The target is glutathione S-transferase from Catellatospora methionotrophica.

Target sequence: MLIYKILLPSEWAALEQAGQFDGSPFDHASGFVHLSSRDQVAATALRVFGGEPELVVVAVDPRAVTETLRWEESRDRGVFPHVYGPLLRSAVVAVYRVAGAAAVDEALPR

Starting nanobody, numbered sequentially along the chain: QVQLQESGGGLVQAGGSLRLSCAASGRTSSINVAGWFRKAPGKEREFVAAINLSDDIIYYADSVKGRFAFSRDNAKNTVYLQMNSLKPEDTAVYYCVAETAYTSDRGLRVFRAYWGQGTQVTVSS

Every structure and binding outcome here is a computed prediction, and nothing has been measured.

## Step 1: Tyr59

In the nanobody's CDR2, Tyr59 rests against His28 and Ala29 of a target helix. Is mutating Tyr59 to Lys good or bad for predicted binding?

Bad. The variant cannot be placed reliably on the target, so the starting sequence remains the working design. A flexible, charged lysine is probably a poor substitute for a broad ring lying against the helix.

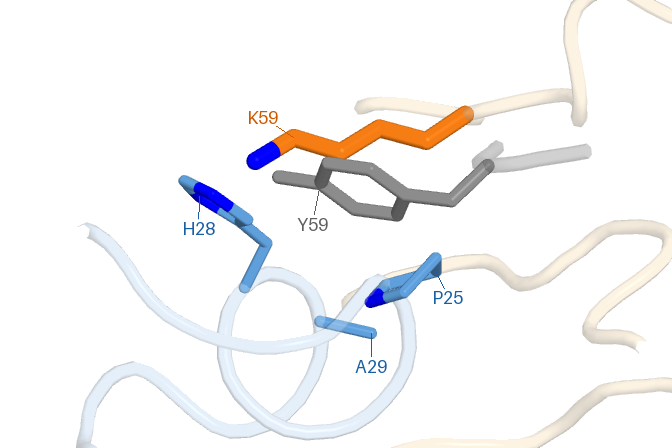
Tyr59 to Lys beside target Pro25, His28 and Ala29, with the old side chain gray, the new one orange and target residues blue. These views use one predicted model apiece and draw its polar contacts as dashes; a bond that most other predictions lack is treated as absent in the text.

## Step 2: Val33, Tyr102 and Ala113

CDR1's Val33 nestles against target Phe26, Ala29 and Ser30, while in CDR3, Tyr102 grazes target Arg75 and Ala113 grazes Arg77. Does the working design gain or lose predicted affinity with Val33 to Trp, Tyr102 to Ser and Ala113 to Ser?

It loses affinity, and the mutations are dropped. No dependable binding geometry emerges. Tryptophan may be too bulky for the valine's place, though the serines could also contribute.

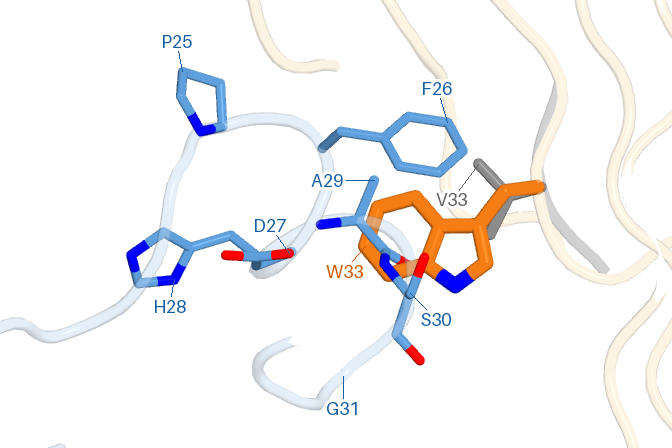
Val33 to Trp, laid onto the earlier pose, near target Phe26, Ala29 and Ser30.

## Step 3: Asn52, Tyr59 and Tyr102

CDR2's Asn52 hydrogen-bonds to the backbone of target Ala29, Tyr59 lies against His28 and Ala29, and Tyr102 brushes Arg75. What is the net effect on predicted binding of Asn52 to Asp, Tyr59 to Phe and Tyr102 to His?

A net loss, so none is kept. The variant's position on the target is uncertain. Aspartate lacks asparagine's hydrogen-bond donor, which could matter beside a backbone carbonyl, but that mutation is not tested alone.

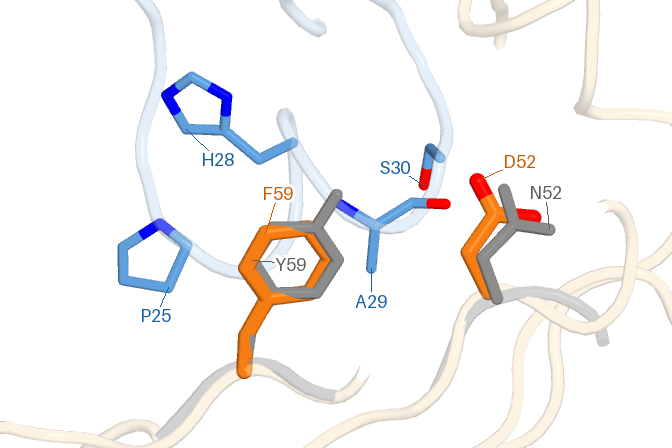
Tyr59 to Phe and Asn52 to Asp, laid onto the earlier pose, near target His28, Ala29 and Ser30.

## Step 4: Tyr59 and Phe111

Tyr59 leans on the target helix. CDR3's Phe111 sits against target Phe32, Glu72 and His82, and its backbone hydrogen-bonds with Glu73, Ser74 and Arg75. Are Tyr59 to His and Phe111 to Leu good or bad for modelled binding?

Bad, and both are discarded. The complex is no longer predicted with confidence. Both mutations shrink a contacting side chain, so lost packing at either site is plausible.

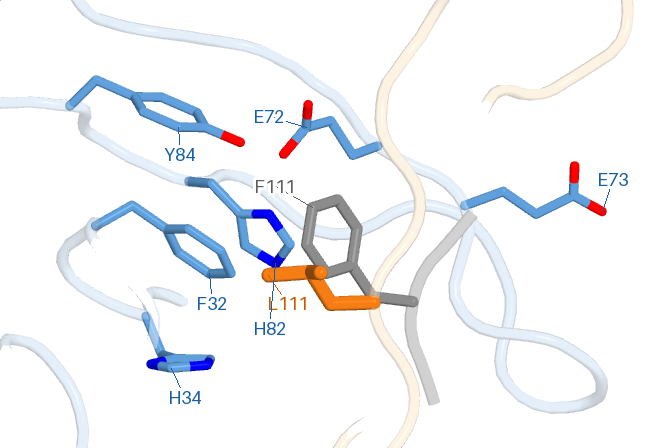
Phe111 to Leu, laid onto the earlier pose, among target Phe32, Glu72 and His82.

## Step 5: Val33, Tyr102 and Val110

Val33 meets target Phe26, Ala29 and Ser30, Tyr102 skims Arg75, and CDR3's Val110 lies against Glu73 and Arg75. Is affinity expected to rise or fall with Val33 to Tyr, Tyr102 to Asp and Val110 to Glu?

It falls, and the working design stands. The variant finds no convincing placement. A large ring at 33 may crowd the helix, or Glu110 may be repelled by target Glu73.

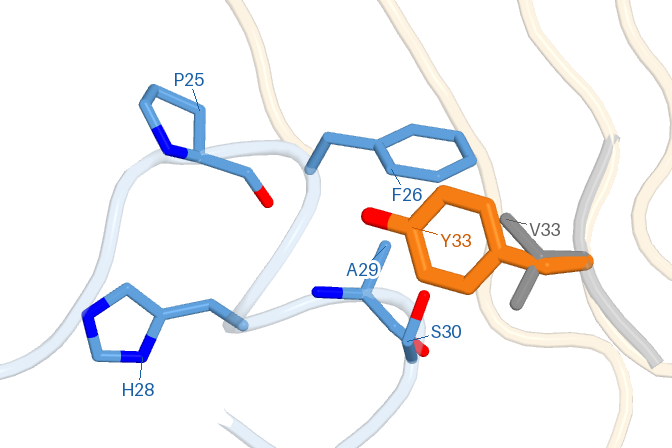
Val33 to Tyr, laid onto the earlier pose, near target Phe26, Ala29 and Ser30.

## Step 6: Ala50

CDR2's Ala50 makes only glancing contact with target Ala29. What does Ala50 to Val do to predicted binding overall?

It brings a net loss, so alanine stays. How the variant docks is unclear. A light contact need not mean spare room, and the branched valine may crowd the helix or neighboring nanobody residues.

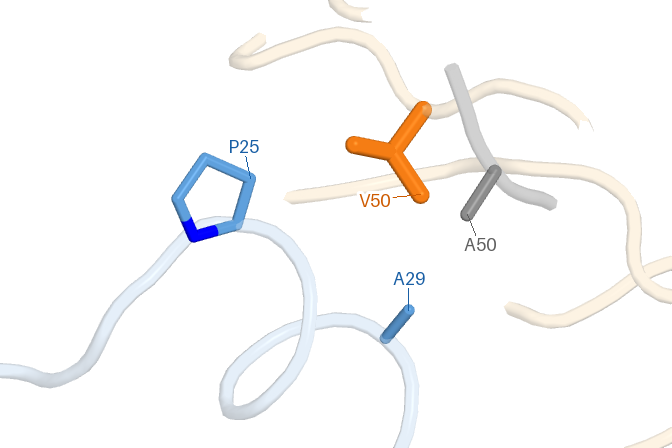
Ala50 to Val near target Pro25 and Ala29.

## Step 7: Phe111 and Ala113

Phe111 fits against target Phe32, Glu72 and His82, while Ala113 just reaches Arg77. Are Phe111 to Leu and Ala113 to Lys good or bad for predicted binding?

Bad, and neither is retained. Again no trustworthy complex forms. Leu111 also appears in step 4, which casts suspicion on losing the ring, but Lys113 could equally be repelled by target Arg77.

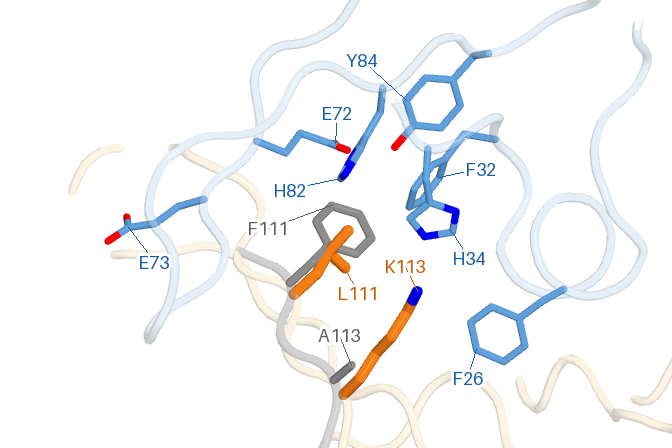
Phe111 to Leu and Ala113 to Lys, with target Phe26, Phe32, Glu72 and His82.

## Step 8: Arg112

CDR3's Arg112 lies along a target loop, touching Arg75 and Arg77, hydrogen-bonding to the Arg75 backbone and forming a salt bridge with Asp76. Its positive charge sits close to that of Arg77. Does Arg112 to Asp gain or lose predicted affinity?

It gains affinity, and Asp112 enters the working design. The aspartate forms a salt bridge with target Arg77, hydrogen-bonds to Ser74 and the Arg75 backbone, and rests against both of those residues. Turning repulsion into attraction on this arginine-rich loop probably outweighs losing the Asp76 bridge and the backbone bond between Phe111 and target Arg75.

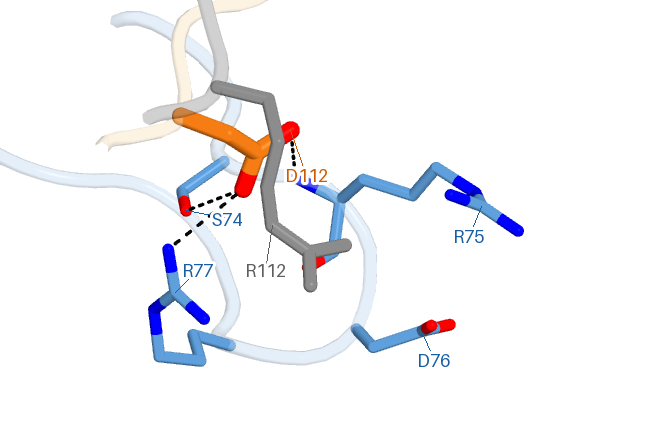
Arg112 to Asp beside target Ser74, Arg75, Asp76 and Arg77.

## Step 9: Tyr102, Leu108 and Phe111

Within CDR3, Tyr102 brushes target Arg75, Leu108 brushes Glu73, and Phe111 presses against Phe32, Glu72 and His82. What is the net effect on modelled binding of Tyr102 to Phe, Leu108 to Gln and Phe111 to Met?

A net loss, and all are set aside. Phe102 has no consistent contact, and Gln108 still only skims Glu73. Met111 keeps the phenylalanine's packing partners and backbone pairing with Glu73, but loses the hydrogen bond to Ser74. A flexible chain may fit this aromatic site less well than a ring, though the other mutations cloud the comparison.

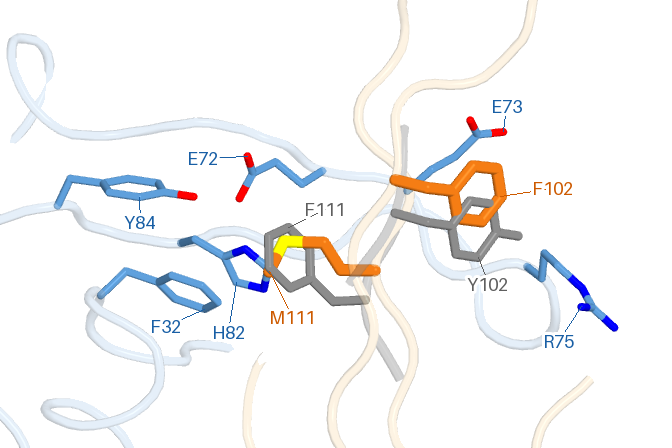
Phe111 to Met and Tyr102 to Phe, with target Phe32, Glu72, Arg75 and His82.

## Step 10: Tyr59, Phe111 and Asp112

Tyr59 covers target His28 and Ala29, Phe111 meets Phe32, Glu72 and His82, and Asp112 bonds with Ser74, Arg75 and Arg77. Are Tyr59 to Asn, Phe111 to Trp and Asp112 to Tyr good or bad for predicted binding?

Bad, by a large margin, so the working design is unchanged. The variant has no reliable position on the target. Removing the ring at 59, enlarging the one at 111 and erasing the charge at 112 could each contribute.

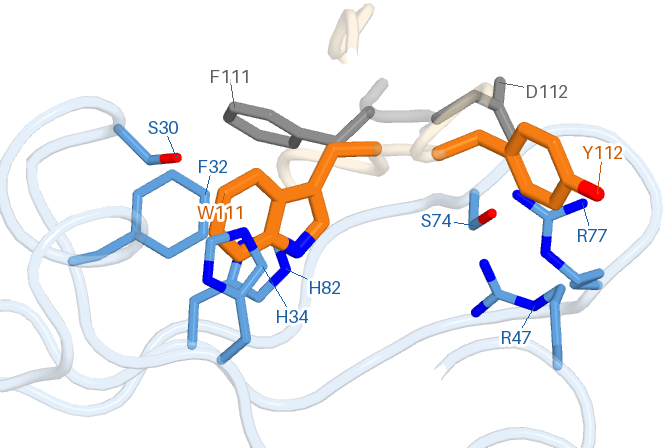
Phe111 to Trp and Asp112 to Tyr, laid onto the earlier pose, near target Phe32, Ser74, Arg77 and His82.

## Step 11: Val33 and Arg109

Val33 touches target Phe26, Ala29 and Ser30. CDR3's Arg109 rests on Glu72 and pairs backbone to backbone with Glu73. Do Val33 to Asn and Arg109 to Lys raise or lower predicted affinity?

They lower it and are not kept. Asn33 still touches Phe26 and Ala29 and now hydrogen-bonds to Ser30, Lys109 preserves the arginine's contacts, and the nanobody's Asn52 gains packing against Ala29. These contacts do not explain the loss, although burying a polar amide beside Phe26 may be costly.

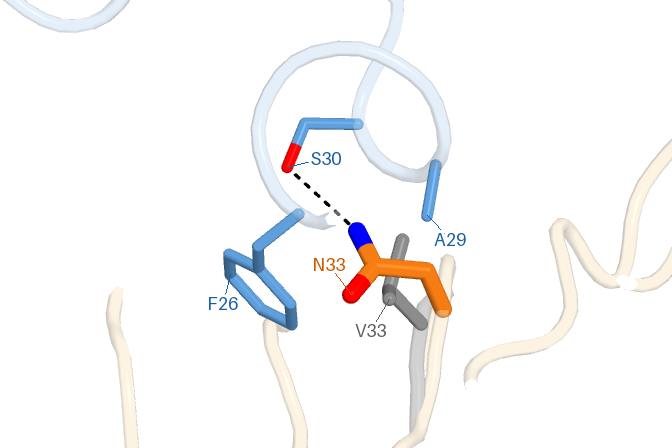
Val33 to Asn beside target Phe26, Ala29 and Ser30.

## Step 12: Ala50

Ala50 still lightly touches target Ala29. What is the net effect of Ala50 to Thr on computed binding?

A net loss, so alanine remains. Thr50 only grazes Ala29 too, while the nanobody's Tyr59 loses its packing against His28 and Ala29. Together with valine in step 6, this suggests that a branched side chain here disturbs the fit around the helix.

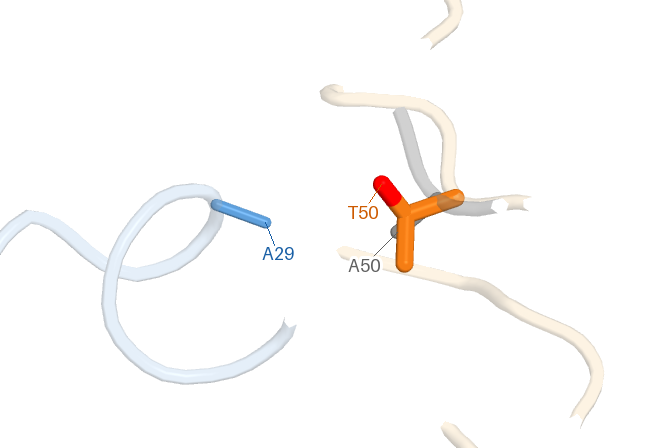
Ala50 to Thr beside target Ala29.

## Step 13: Ala113

Ala113 now has faint contact with target Arg47 and Arg77. Is Ala113 to Pro good or bad for predicted binding?

Neither good nor bad, and the working design keeps alanine. Pro113 merely skims Ser74 and Arg77, so one marginal contact seems to replace another.

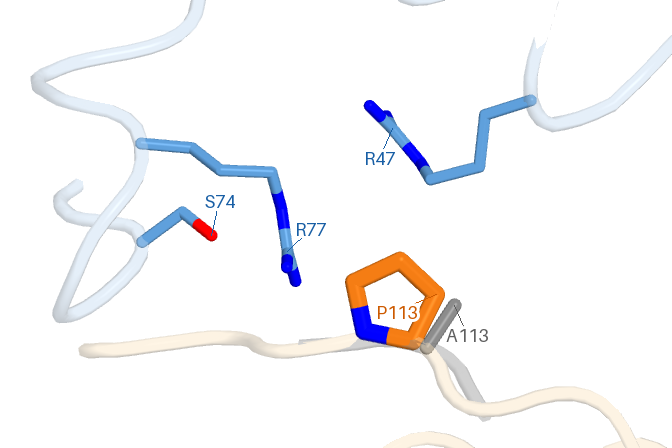
Ala113 to Pro near target Arg47, Ser74 and Arg77.

## Step 14: Asn52, Tyr59 and Asp112

Asn52 bonds to the backbone of target Ala29, Tyr59 rests on His28 and Ala29, and Asp112 engages Ser74, Arg75 and Arg77. Is predicted affinity gained or lost with Asn52 to Phe, Tyr59 to Leu and Asp112 to Thr?

It is lost, heavily, and the mutations are dropped. The docking becomes uncertain. Phenylalanine cannot make the asparagine's hydrogen bond, leucine lacks a ring, and threonine cannot form a salt bridge, so the damage may be shared.

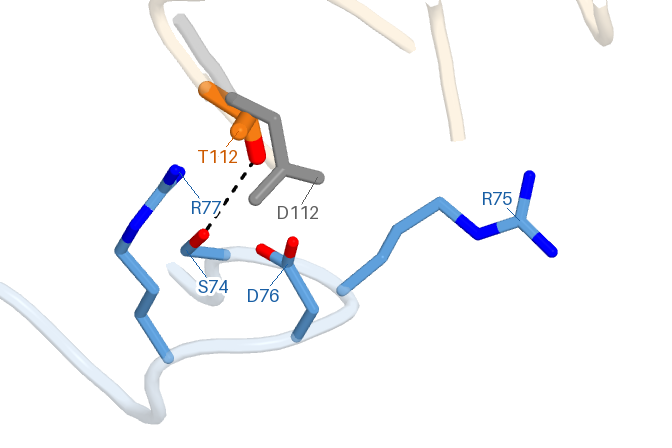
Asp112 to Thr beside target Ser74, Arg75, Asp76 and Arg77.

## Step 15: Arg27 and Arg109

CDR1's Arg27 has no lasting target contact in the working design. Arg109 lies against target Glu72 and shares a backbone hydrogen bond with Glu73. What is the net effect on predicted binding of Arg27 to Gly and Arg109 to Pro?

A net gain, and both are carried forward. Gly27 stays clear of the target. Pro109 still meets Glu72 but lacks the bond to Glu73, and Phe111 and Asp112 lose their hydrogen bonds to target Ser74. The contacts therefore do not account for the gain. Proline may stiffen CDR3 usefully, or shedding positive charge may help near the target's arginines.

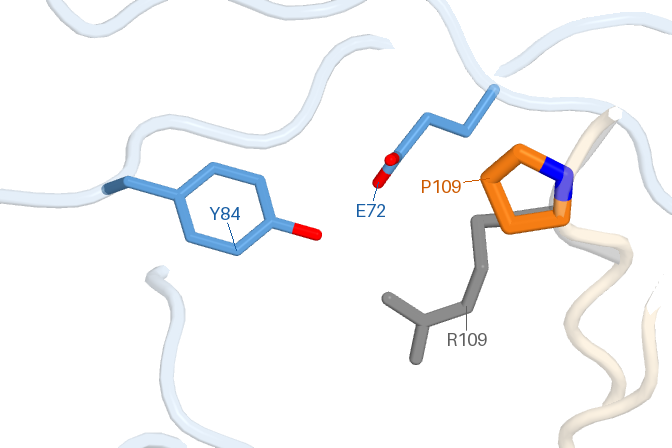
Arg109 to Pro near target Glu72 and Tyr84.

## Step 16: Ser29, Ser54 and Ala113

The nanobody's Ser29 in CDR1 and Ser54 in CDR2 make no regular contact, and Ala113 only brushes target Arg77. Are Ser29 to Phe, Ser54 to Arg and Ala113 to Ile good or bad for predicted binding?

Good, and all join the working design. Ile113 reaches target Phe26, and Val33 gains contact with Ser30, while Phe29 and Arg54 form no persistent contacts. Extra hydrophobic packing around Phe26 is the likeliest reason, though the isoleucine is not tested alone.

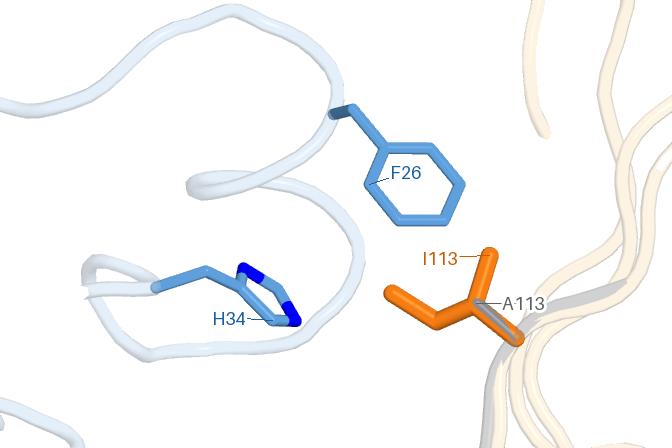
Ala113 to Ile near target Phe26 and His34.

## What this target wants

The best design overall combines Arg27 to Gly, Ser29 to Phe, Ser54 to Arg, Arg109 to Pro, Arg112 to Asp and Ala113 to Ile. It is predicted to bind far better than the start, with a confidently modelled interface.

Final sequence: QVQLQESGGGLVQAGGSLRLSCAASGGTFSINVAGWFRKAPGKEREFVAAINLRDDIIYYADSVKGRFAFSRDNAKNTVYLQMNSLKPEDTAVYYCVAETAYTSDRGLPVFDIYWGQGTQVTVSS

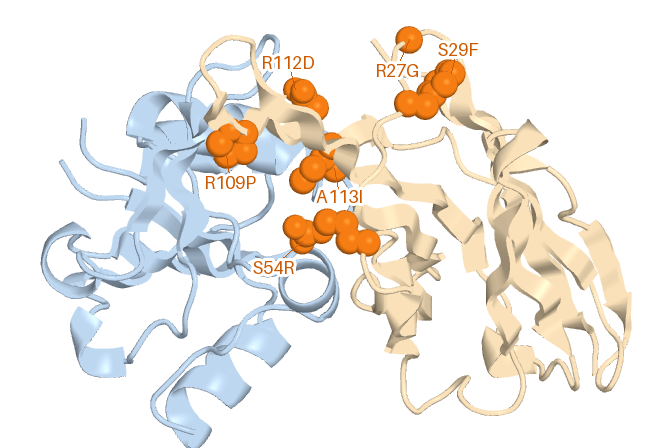
The final complex, with the target pale blue, the nanobody pale orange and side chains that differ from the start as orange spheres.

At the target helix, the predictions favor hydrophobic cover for Phe26, supplied by the nanobody's Val33, Phe37, Val97 and Ile113, with Phe47 against neighboring Pro25. They also favor a small alanine at 50 and tyrosine at 59, against target His28 and Ala29. Hydrogen bonds complete this patch, from Asn52 to the Ala29 backbone and from Glu99 to target Ser30 and His34.

Along the target strand and loop, the favored CDR3 has Pro109 against Glu72, Val110 against Glu73 and Ser74, and a phenylalanine at 111 among Phe32, Glu72 and His82, its backbone paired with Glu73. Aspartate is preferred to arginine at 112, although the final model retains its bond to the Arg75 backbone without the Arg77 salt bridge.

The final model also has salt bridges from the nanobody's Arg106 to target Glu73 and from Lys39 to Glu52, while framework Glu44 and Arg45 meet target Leu8. No step tests these positions.

Single mutations argue against branched residues at 50, lysine at 59 and arginine at 112. More tentatively, since the evidence comes from combined mutations, the predictions disfavor bulky or polar residues at 33 and replacing Asn52 or Phe111.